Interviewer: The target is a YCII-related domain-containing protein from Actinomycetota.

Target sequence: MAKYVLLYQGGSVPQTPEEGKKVTDAWMAWFGAAGDAILDPGNAFGAESAEGADIPPSRVNGYTIVKADSSDQVEGLLKGHPHLSAGGRIEIHETVDM

Starting binder: DGGDDDEDEKNRSIAIFELSFYYFFLRIILRAGPDDPEKLIEYLTEMRKDLKEAVEKNFGDDPELKAKGERLLDLIQEQIEKYRAQ

A model of the two together, with the target as the first chain:
Amino acid sequence: MAKYVLLYQGGSVPQTPEEGKKVTDAWMAWFGAAGDAILDPGNAFGAESAEGADIPPSRVNGYTIVKADSSDQVEGLLKGHPHLSAGGRIEIHETVDM
Amino acid sequence: DGGDDDEDEKNRSIAIFELSFYYFFLRIILRAGPDDPEKLIEYLTEMRKDLKEAVEKNFGDDPELKAKGERLLDLIQEQIEKYRAQ
């Protein structure tokens, strides 16, 4: 069992309040279906800033943390994920727990 | 009226995520949403209505969560009033 950080990038912006409610409802349904796999539902990100080297921005909009036995399980968990349905991208990062 | 156990903590985490979604949508719509003030006000009004329902349905009796929800409702209303003055 390992911890995976999901980083959300891109995705379409709802153009009507009806579309926005559908997106929100789909995310809440996904959290329900994912159940105990969710370690931290996460948050959307607000303002960003950076210190140090001038590296291109990550352009990450939010995160979720899940647990799974493998990256294949994570990919299965993400089938039908609302961010992917919105044309977005999800980066999957396995944490290194020694 | 006993307190619920770990279920309340799970519901709290989901409610916090839902709040962050509304903050994110508010930010995006103000930047990249409708240019027409009437259309923007209509969008924000429906968003505020939906958030108010979510606060009442999903936040239970948690005063800190309700305060966060009320603060966001107030921020949305503040934007509505700002664009009505234009």
């Amino acid at each position: 069992m390992a911890k995976y950080v999901l980083l959300y990038q891109g995705g379409s912006v709802p153009q009507t309040p009806e579309e926005g409610k559908k997106v929100t409802d789909a995310w809440m349904a996904w959290f329900g279906a994912a159940g105990d796999a969710i370690l931290d539902p996460g948050n959307a990100f607000g303002a960003e800033s950076a210190e140090g080297a001038d590296i291109p921005p990550s352009r990450v909009n939010g995160y979720t943390i899940v647990k799974a036995d493998s990256s294949d399980q994570v990919e299965g968990l993400l089938k039908g994920h609302p961010h992917l349905s919105a044309g977005g991208r999800i980066e999957i990062h396995e944490t290194v727990d020694m | 009226d006993g307190g619920d156990d770990d279920e309340d903590e799970k519901n709290r985490s989901i409610a916090i995520f839902e709040l962050s979604f509304y903050y994110f949508f508010l930010r995006i719509i103000l930047r990249a949403g409708p240019d027409d003030p009437e259309k923007l006000i209509e969008y924000l009004t429906e968003m505020r209505k939906d958030l108010k329902e979510a606060v009442e349905k999903n936040f239970g009796d948690d005063p800190e969560l309700k305060a966060k929800g009320e603060r966001l409702l107030d921020l949305i209303q503040e934007q509505i009033e700002k664009y009505r003055a234009q």

All structures and binding outcomes here are computed predictions, not measurements.

I'm thinking about p.Tyr22Ile, p.Phe25Lys and p.Tyr43Asn for the binder. Tyr22 grazes target Thr24, Phe25 rests on target Pro14 and Val23, and Tyr43 lies along target Gln15, Thr16 and Pro17. Worth it?

Designer: Probably not; predicted binding falls sharply, and no reliable pose emerges. Losing three rings together may strip too much packing surface.

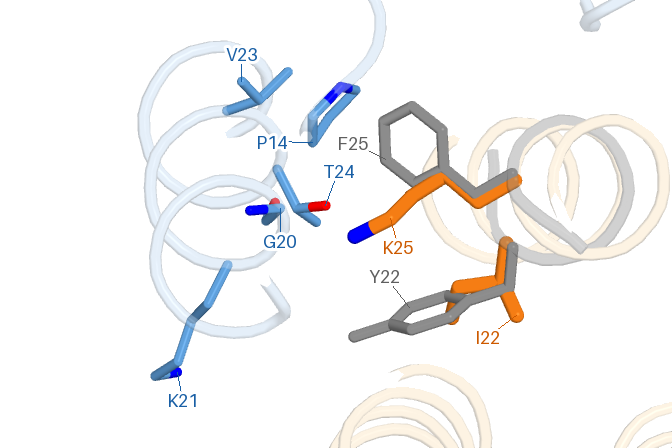
Swaps p.Phe25Lys and p.Tyr22Ile on the parent's pose near target Pro14, Val23 and Thr24, with old side chains gray, new ones orange and target residues blue. The close-ups each come from a single predicted structure, whose polar contacts are dashed; the description keeps to bonds found in a majority of the models.

Interviewer: Would p.Tyr43Leu alone, replacing that ring along target Gln15 to Pro17, make the binder better?

Designer: Probably not; the prediction looks unchanged. Leucine only brushes target Pro14, Thr16, Pro17 and Gly20, so the ring seems dispensable here.

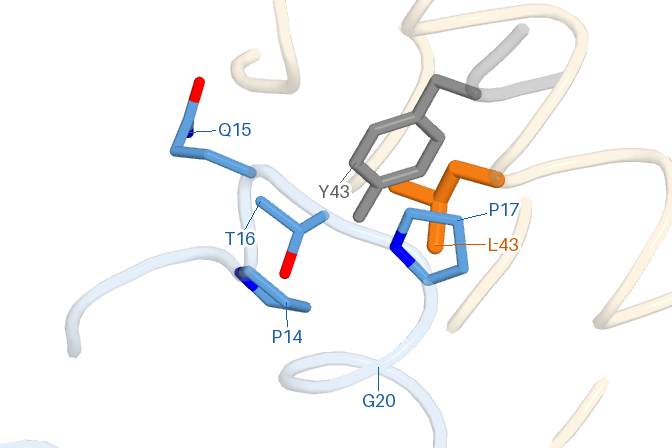
Swap p.Tyr43Leu beside target Pro14 to Pro17.

Interviewer: Is a candidate with p.Phe17Asp, p.Phe25Trp and p.Arg27Tyr worth synthesizing, judging by predicted binding? Phe17 sits against target Trp27, Met28, Phe31 and Pro41, Phe25 against target Pro14 and Val23, and Arg27 skims target Phe45 and Gly46.

Designer: No, it is predicted to bind far worse, and its placement is uncertain. Burying a charge in that nonpolar patch could be costly, though the bulkier rings may also contribute.

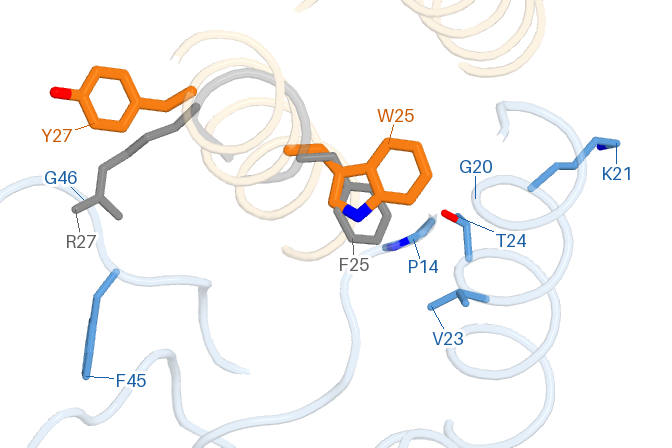
Swaps p.Phe25Trp and p.Arg27Tyr on the parent's pose near target Pro14, Val23 and Phe45.

Interviewer: Binder Glu18 leans on target Met28. Which direction does binding move with p.Glu18Phe?

Designer: Nowhere; the prediction stays flat. The ring reaches target Trp27 too. Binder Ile14 gains target Phe31 and Pro41, and binder Lys10 hydrogen-bonds to target Gly35's backbone, but binder Phe17 loses target Met28. The extra contacts bring no evident benefit.

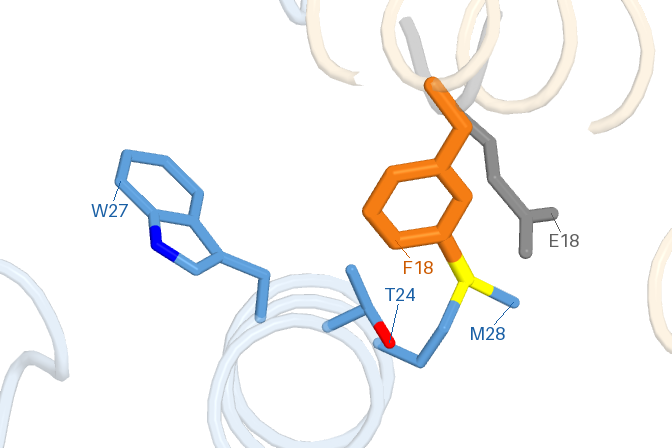
Swap p.Glu18Phe beside target Trp27 and Met28.

Interviewer: Would p.Ser13Leu, p.Phe21Val and p.Tyr43Arg outcompete the parent? Ser13 just reaches target Pro41, Phe21 meets target Trp27, and Tyr43 covers target Gln15 to Pro17.

Designer: No, this candidate is expected to lose badly. It finds no convincing pose. Valine may be too short to reach the tryptophan, but that swap isn't isolated.

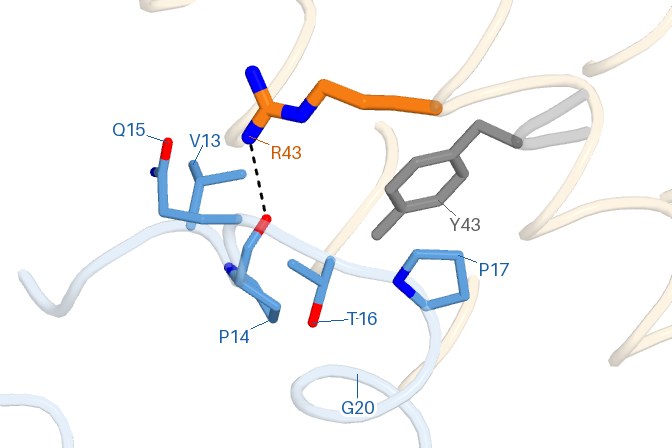
Swap p.Tyr43Arg beside target Pro14 to Pro17.

Interviewer: Good or bad for binding: p.Glu18Arg, p.Phe25Tyr and p.Arg27Tyr? The old residues touch target Met28, Pro14 with Val23, and, lightly, Phe45 with Gly46, respectively.

Designer: Bad, by prediction. Without a dependable pose, the contacts can't explain why.

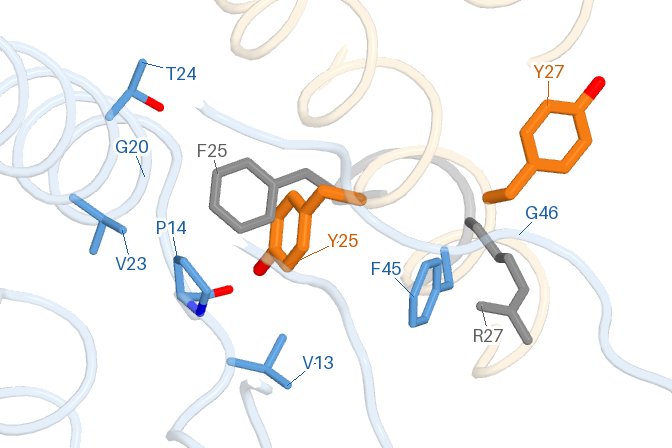
Swaps p.Phe25Tyr and p.Arg27Tyr on the parent's pose near target Pro14, Val23 and Phe45.

Interviewer: Are p.Ile16Glu, p.Phe17Val and p.Tyr43Thr worth it? Ile16 has no lasting contact, Phe17 occupies the target's Phe31 patch, and Tyr43 lines its Gln15 to Pro17 stretch.

Designer: Probably not; binding is predicted to fall, with no settled pose. Valine and threonine branch near the backbone, which may weaken the binder's helices.

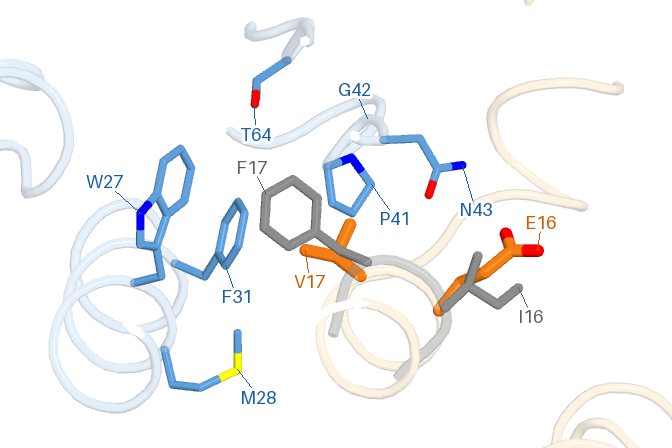
Swaps p.Phe17Val and p.Ile16Glu near target Trp27, Phe31 and Pro41.

Interviewer: Would p.Phe21Tyr, p.Phe24Val and p.Phe25Gln improve the binder? Those rings contact target Trp27, Ala44 with Asn61, and Pro14 with Val23, respectively.

Designer: Probably not; the prediction looks worse, and the pose is unresolved. Together they may thin the first helix's hydrophobic face too much.

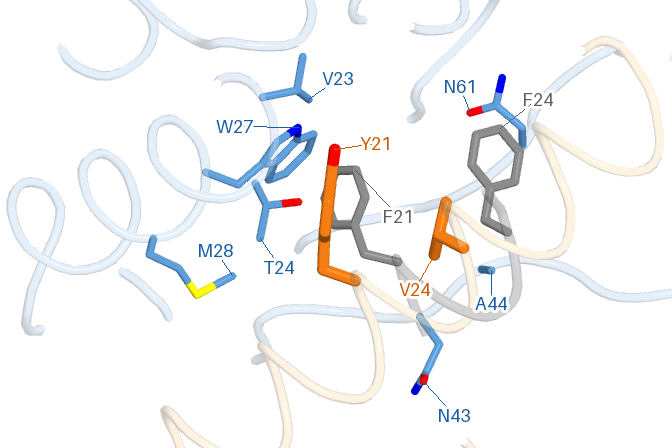
Swaps p.Phe21Tyr and p.Phe24Val near target Trp27, Ala44 and Asn61.

Interviewer: Is p.Phe25Met, replacing the ring against target Pro14 and Val23, worth synthesizing?

Designer: Yes, likely; predicted binding improves, and this becomes the parent. Methionine keeps only target Pro14. Perhaps a flexible nonpolar chain fits more easily than a rigid ring.

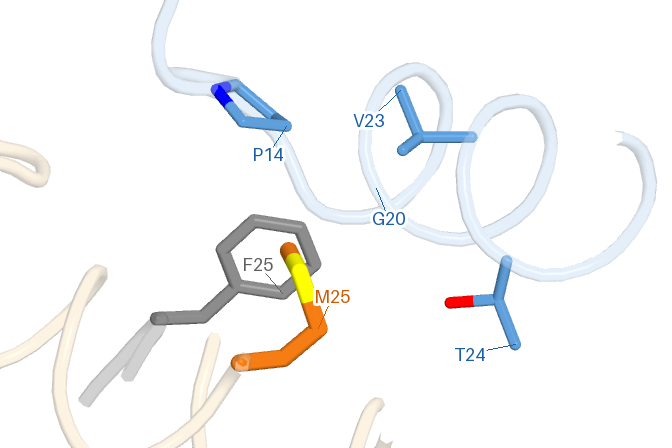
Swap p.Phe25Met beside target Pro14 and Val23.

Interviewer: Which way does binding move with p.Phe17His, p.Glu18Asp and p.Tyr43Ala? Phe17 holds the target's Phe31 patch, Glu18 touches target Met28, and Tyr43 now spans target Pro14 to Pro17.

Designer: Steeply downward, in the prediction, with no trustworthy pose. Alanine removes most of the packing surface at 43, and aspartate suits helices poorly; either could matter.

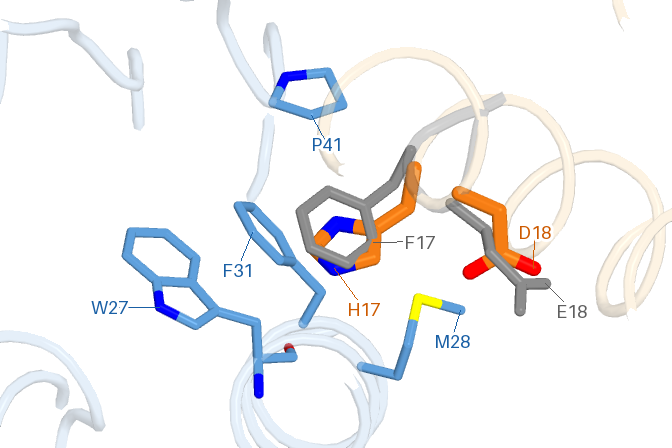
Swaps p.Phe17His and p.Glu18Asp on the parent's pose near target Trp27, Met28 and Phe31.

Interviewer: Would p.Met25Leu, p.Tyr43Val and p.Arg84Lys beat the parent? Met25 touches target Pro14, Tyr43 covers target Pro14 to Pro17, and Arg84 makes no stable contact.

Designer: No, they are expected to lose. Leucine keeps target Pro14 and Lys84 stays uninvolved, but valine reaches only target Thr16 and Pro17. That reduced coverage is one possible cause.

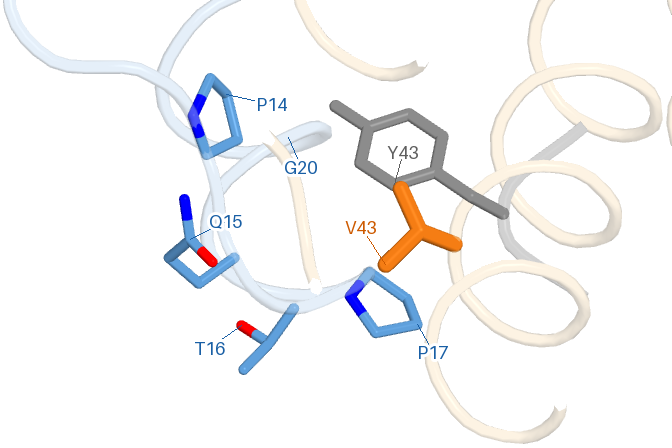
Swap p.Tyr43Val beside target Pro14 to Pro17.

Interviewer: Good or bad: p.Ile14Leu, p.Phe17Leu and p.Asp50Glu? Ile14 grazes target Met28, Phe17 sits in the target's Phe31 patch, and Asp50 meets target Lys21.

Designer: Neither, as modelled. Leu14 brushes target Met28, Phe31 and Gly32, Leu17 retains target Phe31 and Pro41, and Glu50 keeps target Lys21. Position 17 apparently needs no ring.

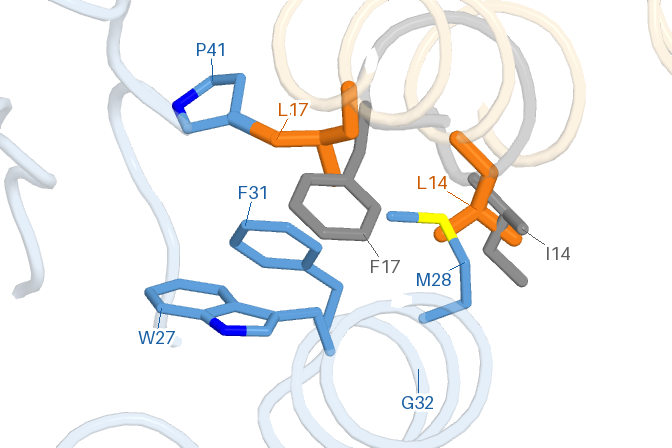
Swaps p.Phe17Leu and p.Ile14Leu near target Met28, Phe31 and Pro41.

Interviewer: Binder Ile28 rests against target Val13. Is p.Ile28Lys worth it?

Designer: Not for binding; no change is expected. Lysine still contacts that valine, presumably through its hydrocarbon stem.

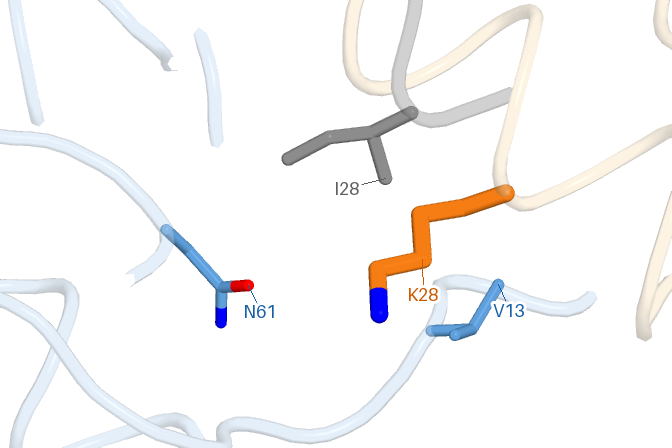
Swap p.Ile28Lys beside target Val13 and Asn61.

Interviewer: Would p.Phe17Tyr make the binder better? The phenylalanine touches target Trp27, Met28, Phe31 and Pro41.

Designer: Probably not; the prediction looks about the same. Tyrosine contacts target Phe31, Ile38 and Pro41, while binder Phe21 picks up target Met28. The packing seems merely redistributed.

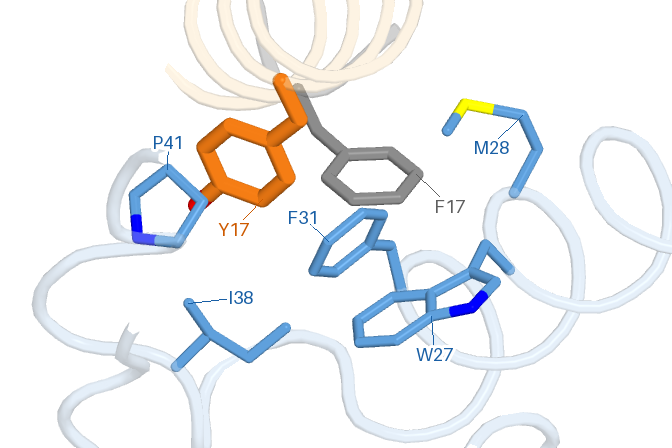
Swap p.Phe17Tyr near target Phe31, Ile38 and Pro41.

Interviewer: Is p.Phe17Asn, in that same patch, worth synthesizing?

Designer: Yes, likely; it is predicted to bind better and becomes the parent. Asparagine keeps target Phe31 and Pro41. Binder Ser20, Phe21 and Phe24 gain target Pro41, Met28 and Gly62, respectively. A small, neutral polar residue may let the helix settle closer.

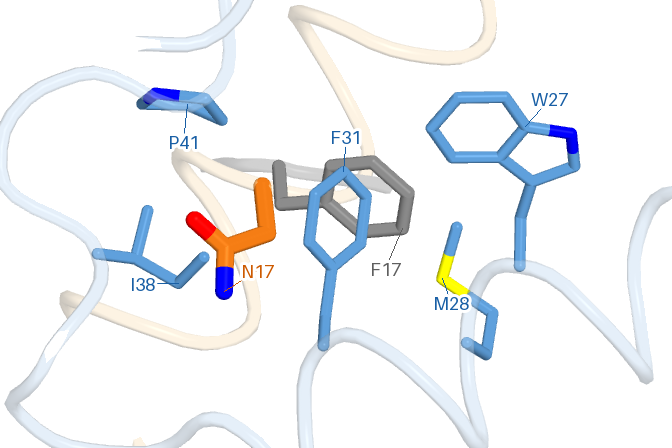
Swap p.Phe17Asn near target Trp27, Phe31 and Pro41.

Interviewer: Where does binding go with p.Asp4Ser, p.Ile14Met and p.Phe21Tyr? Asp4 and Ile14 lack consistent contacts, while Phe21 lies against target Val23, Thr24, Trp27 and Met28.

Designer: Upward, by prediction, making this the parent. Met14 reaches target Phe31 and Gly32. Tyr21 hydrogen-bonds to target Thr24's side chain and backbone while still covering target Trp27 and Met28. Ser4 stays uninvolved, and binder Tyr22 loses target Thr24. Both the packing and the hydrogen bonds could help, but neither is isolated, and Tyr21 also appeared in an earlier, unfavorable combination.

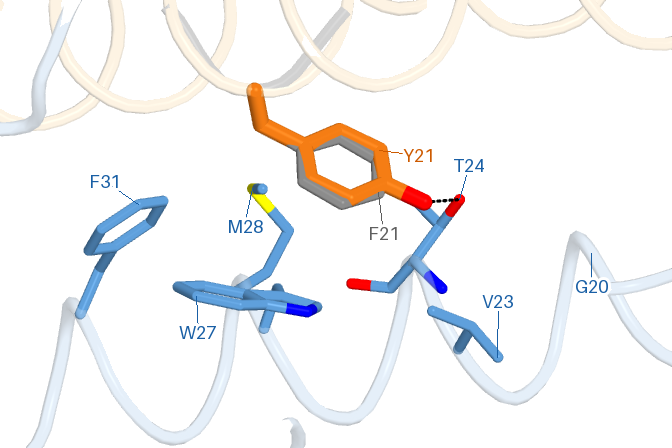
Swap p.Phe21Tyr beside target Thr24, Trp27 and Met28.

Interviewer: Would p.Glu18Thr, p.Ser20Lys and p.Asn58Lys outcompete the parent? Glu18 touches target Met28, Ser20 meets target Pro41 and hydrogen-bonds to target Gly42's backbone, and Asn58 has no regular partner.

Designer: Plausibly not; as modelled, they look evenly matched. Thr18 keeps target Met28, and Lys58 stays uninvolved. Lys20 forms a salt bridge with target Asp40, hydrogen-bonds to target Asn43 and contacts target Pro41 and Gly42. However, binder Met14 loses target Gly32 and binder Met25 loses target Pro14, perhaps offsetting that.

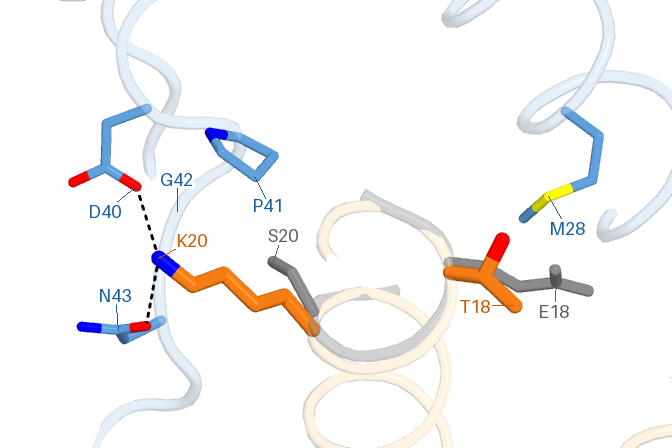
Swaps p.Ser20Lys and p.Glu18Thr near target Met28, Asp40 and Asn43.

Interviewer: Good or bad: p.Ser20Lys alone, replacing the serine at target Pro41 and Gly42?

Designer: Neither, as predicted. Lysine keeps target Pro41 and pairs with target Asp40, and binder Arg27 gains target Ala44. The salt bridge may only compensate for the lost backbone hydrogen bond.

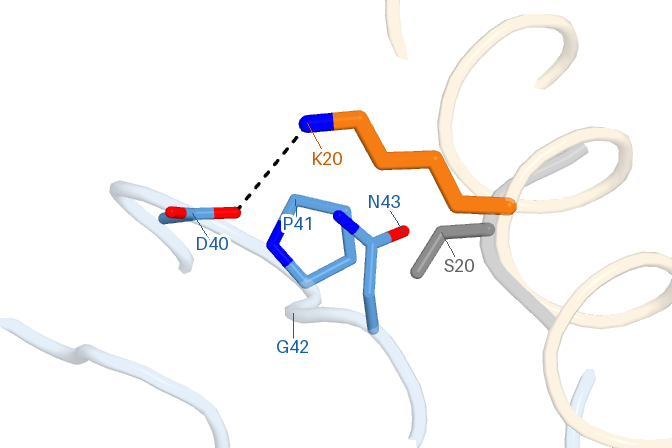
Swap p.Ser20Lys beside target Asp40 to Asn43.

Interviewer: Which design comes out best?

Designer: The one carrying p.Asp4Ser, p.Ile14Met, p.Phe17Asn, p.Phe21Tyr and p.Phe25Met. Its predicted binding is far better than the starting binder's, with a confidently modelled interface.

Final binder: DGGSDDEDEKNRSMAINELSYYYFMLRIILRAGPDDPEKLIEYLTEMRKDLKEAVEKNFGDDPELKAKGERLLDLIQEQIEKYRAQ

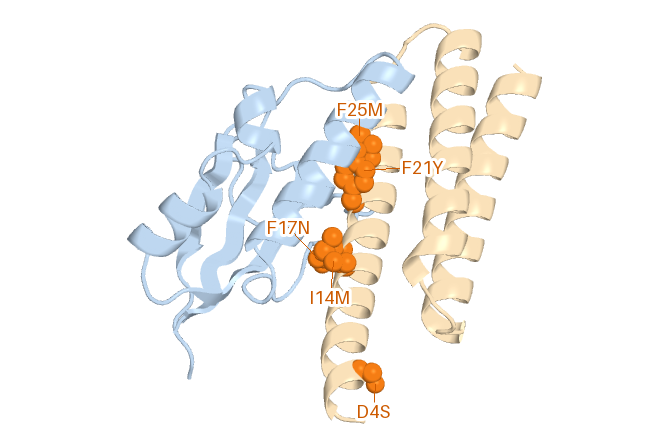
The final complex, with the target pale blue, the binder pale orange and side chains that differ from the start as orange spheres.

Interviewer: What does this target want from a binder?

Designer: The predictions favor a largely nonpolar helix face with carefully sized side chains. The clearest preferences are small, neutral asparagine at binder position 17, against target Phe31 and Pro41, and flexible methionine at 25, against target Pro14.

Around them, the best model has binder Met14 on target Phe31 and Gly32, Tyr21 on target Trp27 and Met28 while hydrogen-bonding to target Thr24, and Phe24 on target Asn61 and Gly62. Binder Ser20 and Arg27 hydrogen-bond to the target backbone at Gly42 and Phe45. On the second helix, position 43 seems to want a sizeable, mostly nonpolar residue along target Pro14 to Pro17, either tyrosine or leucine.

The predictions discourage replacing several interface rings at once, and combinations that put short or charged residues at 43, though individual blame remains uncertain. Extra contacts alone aren't enough: neither a ring at 18 nor a salt bridge from 20 improves predicted binding.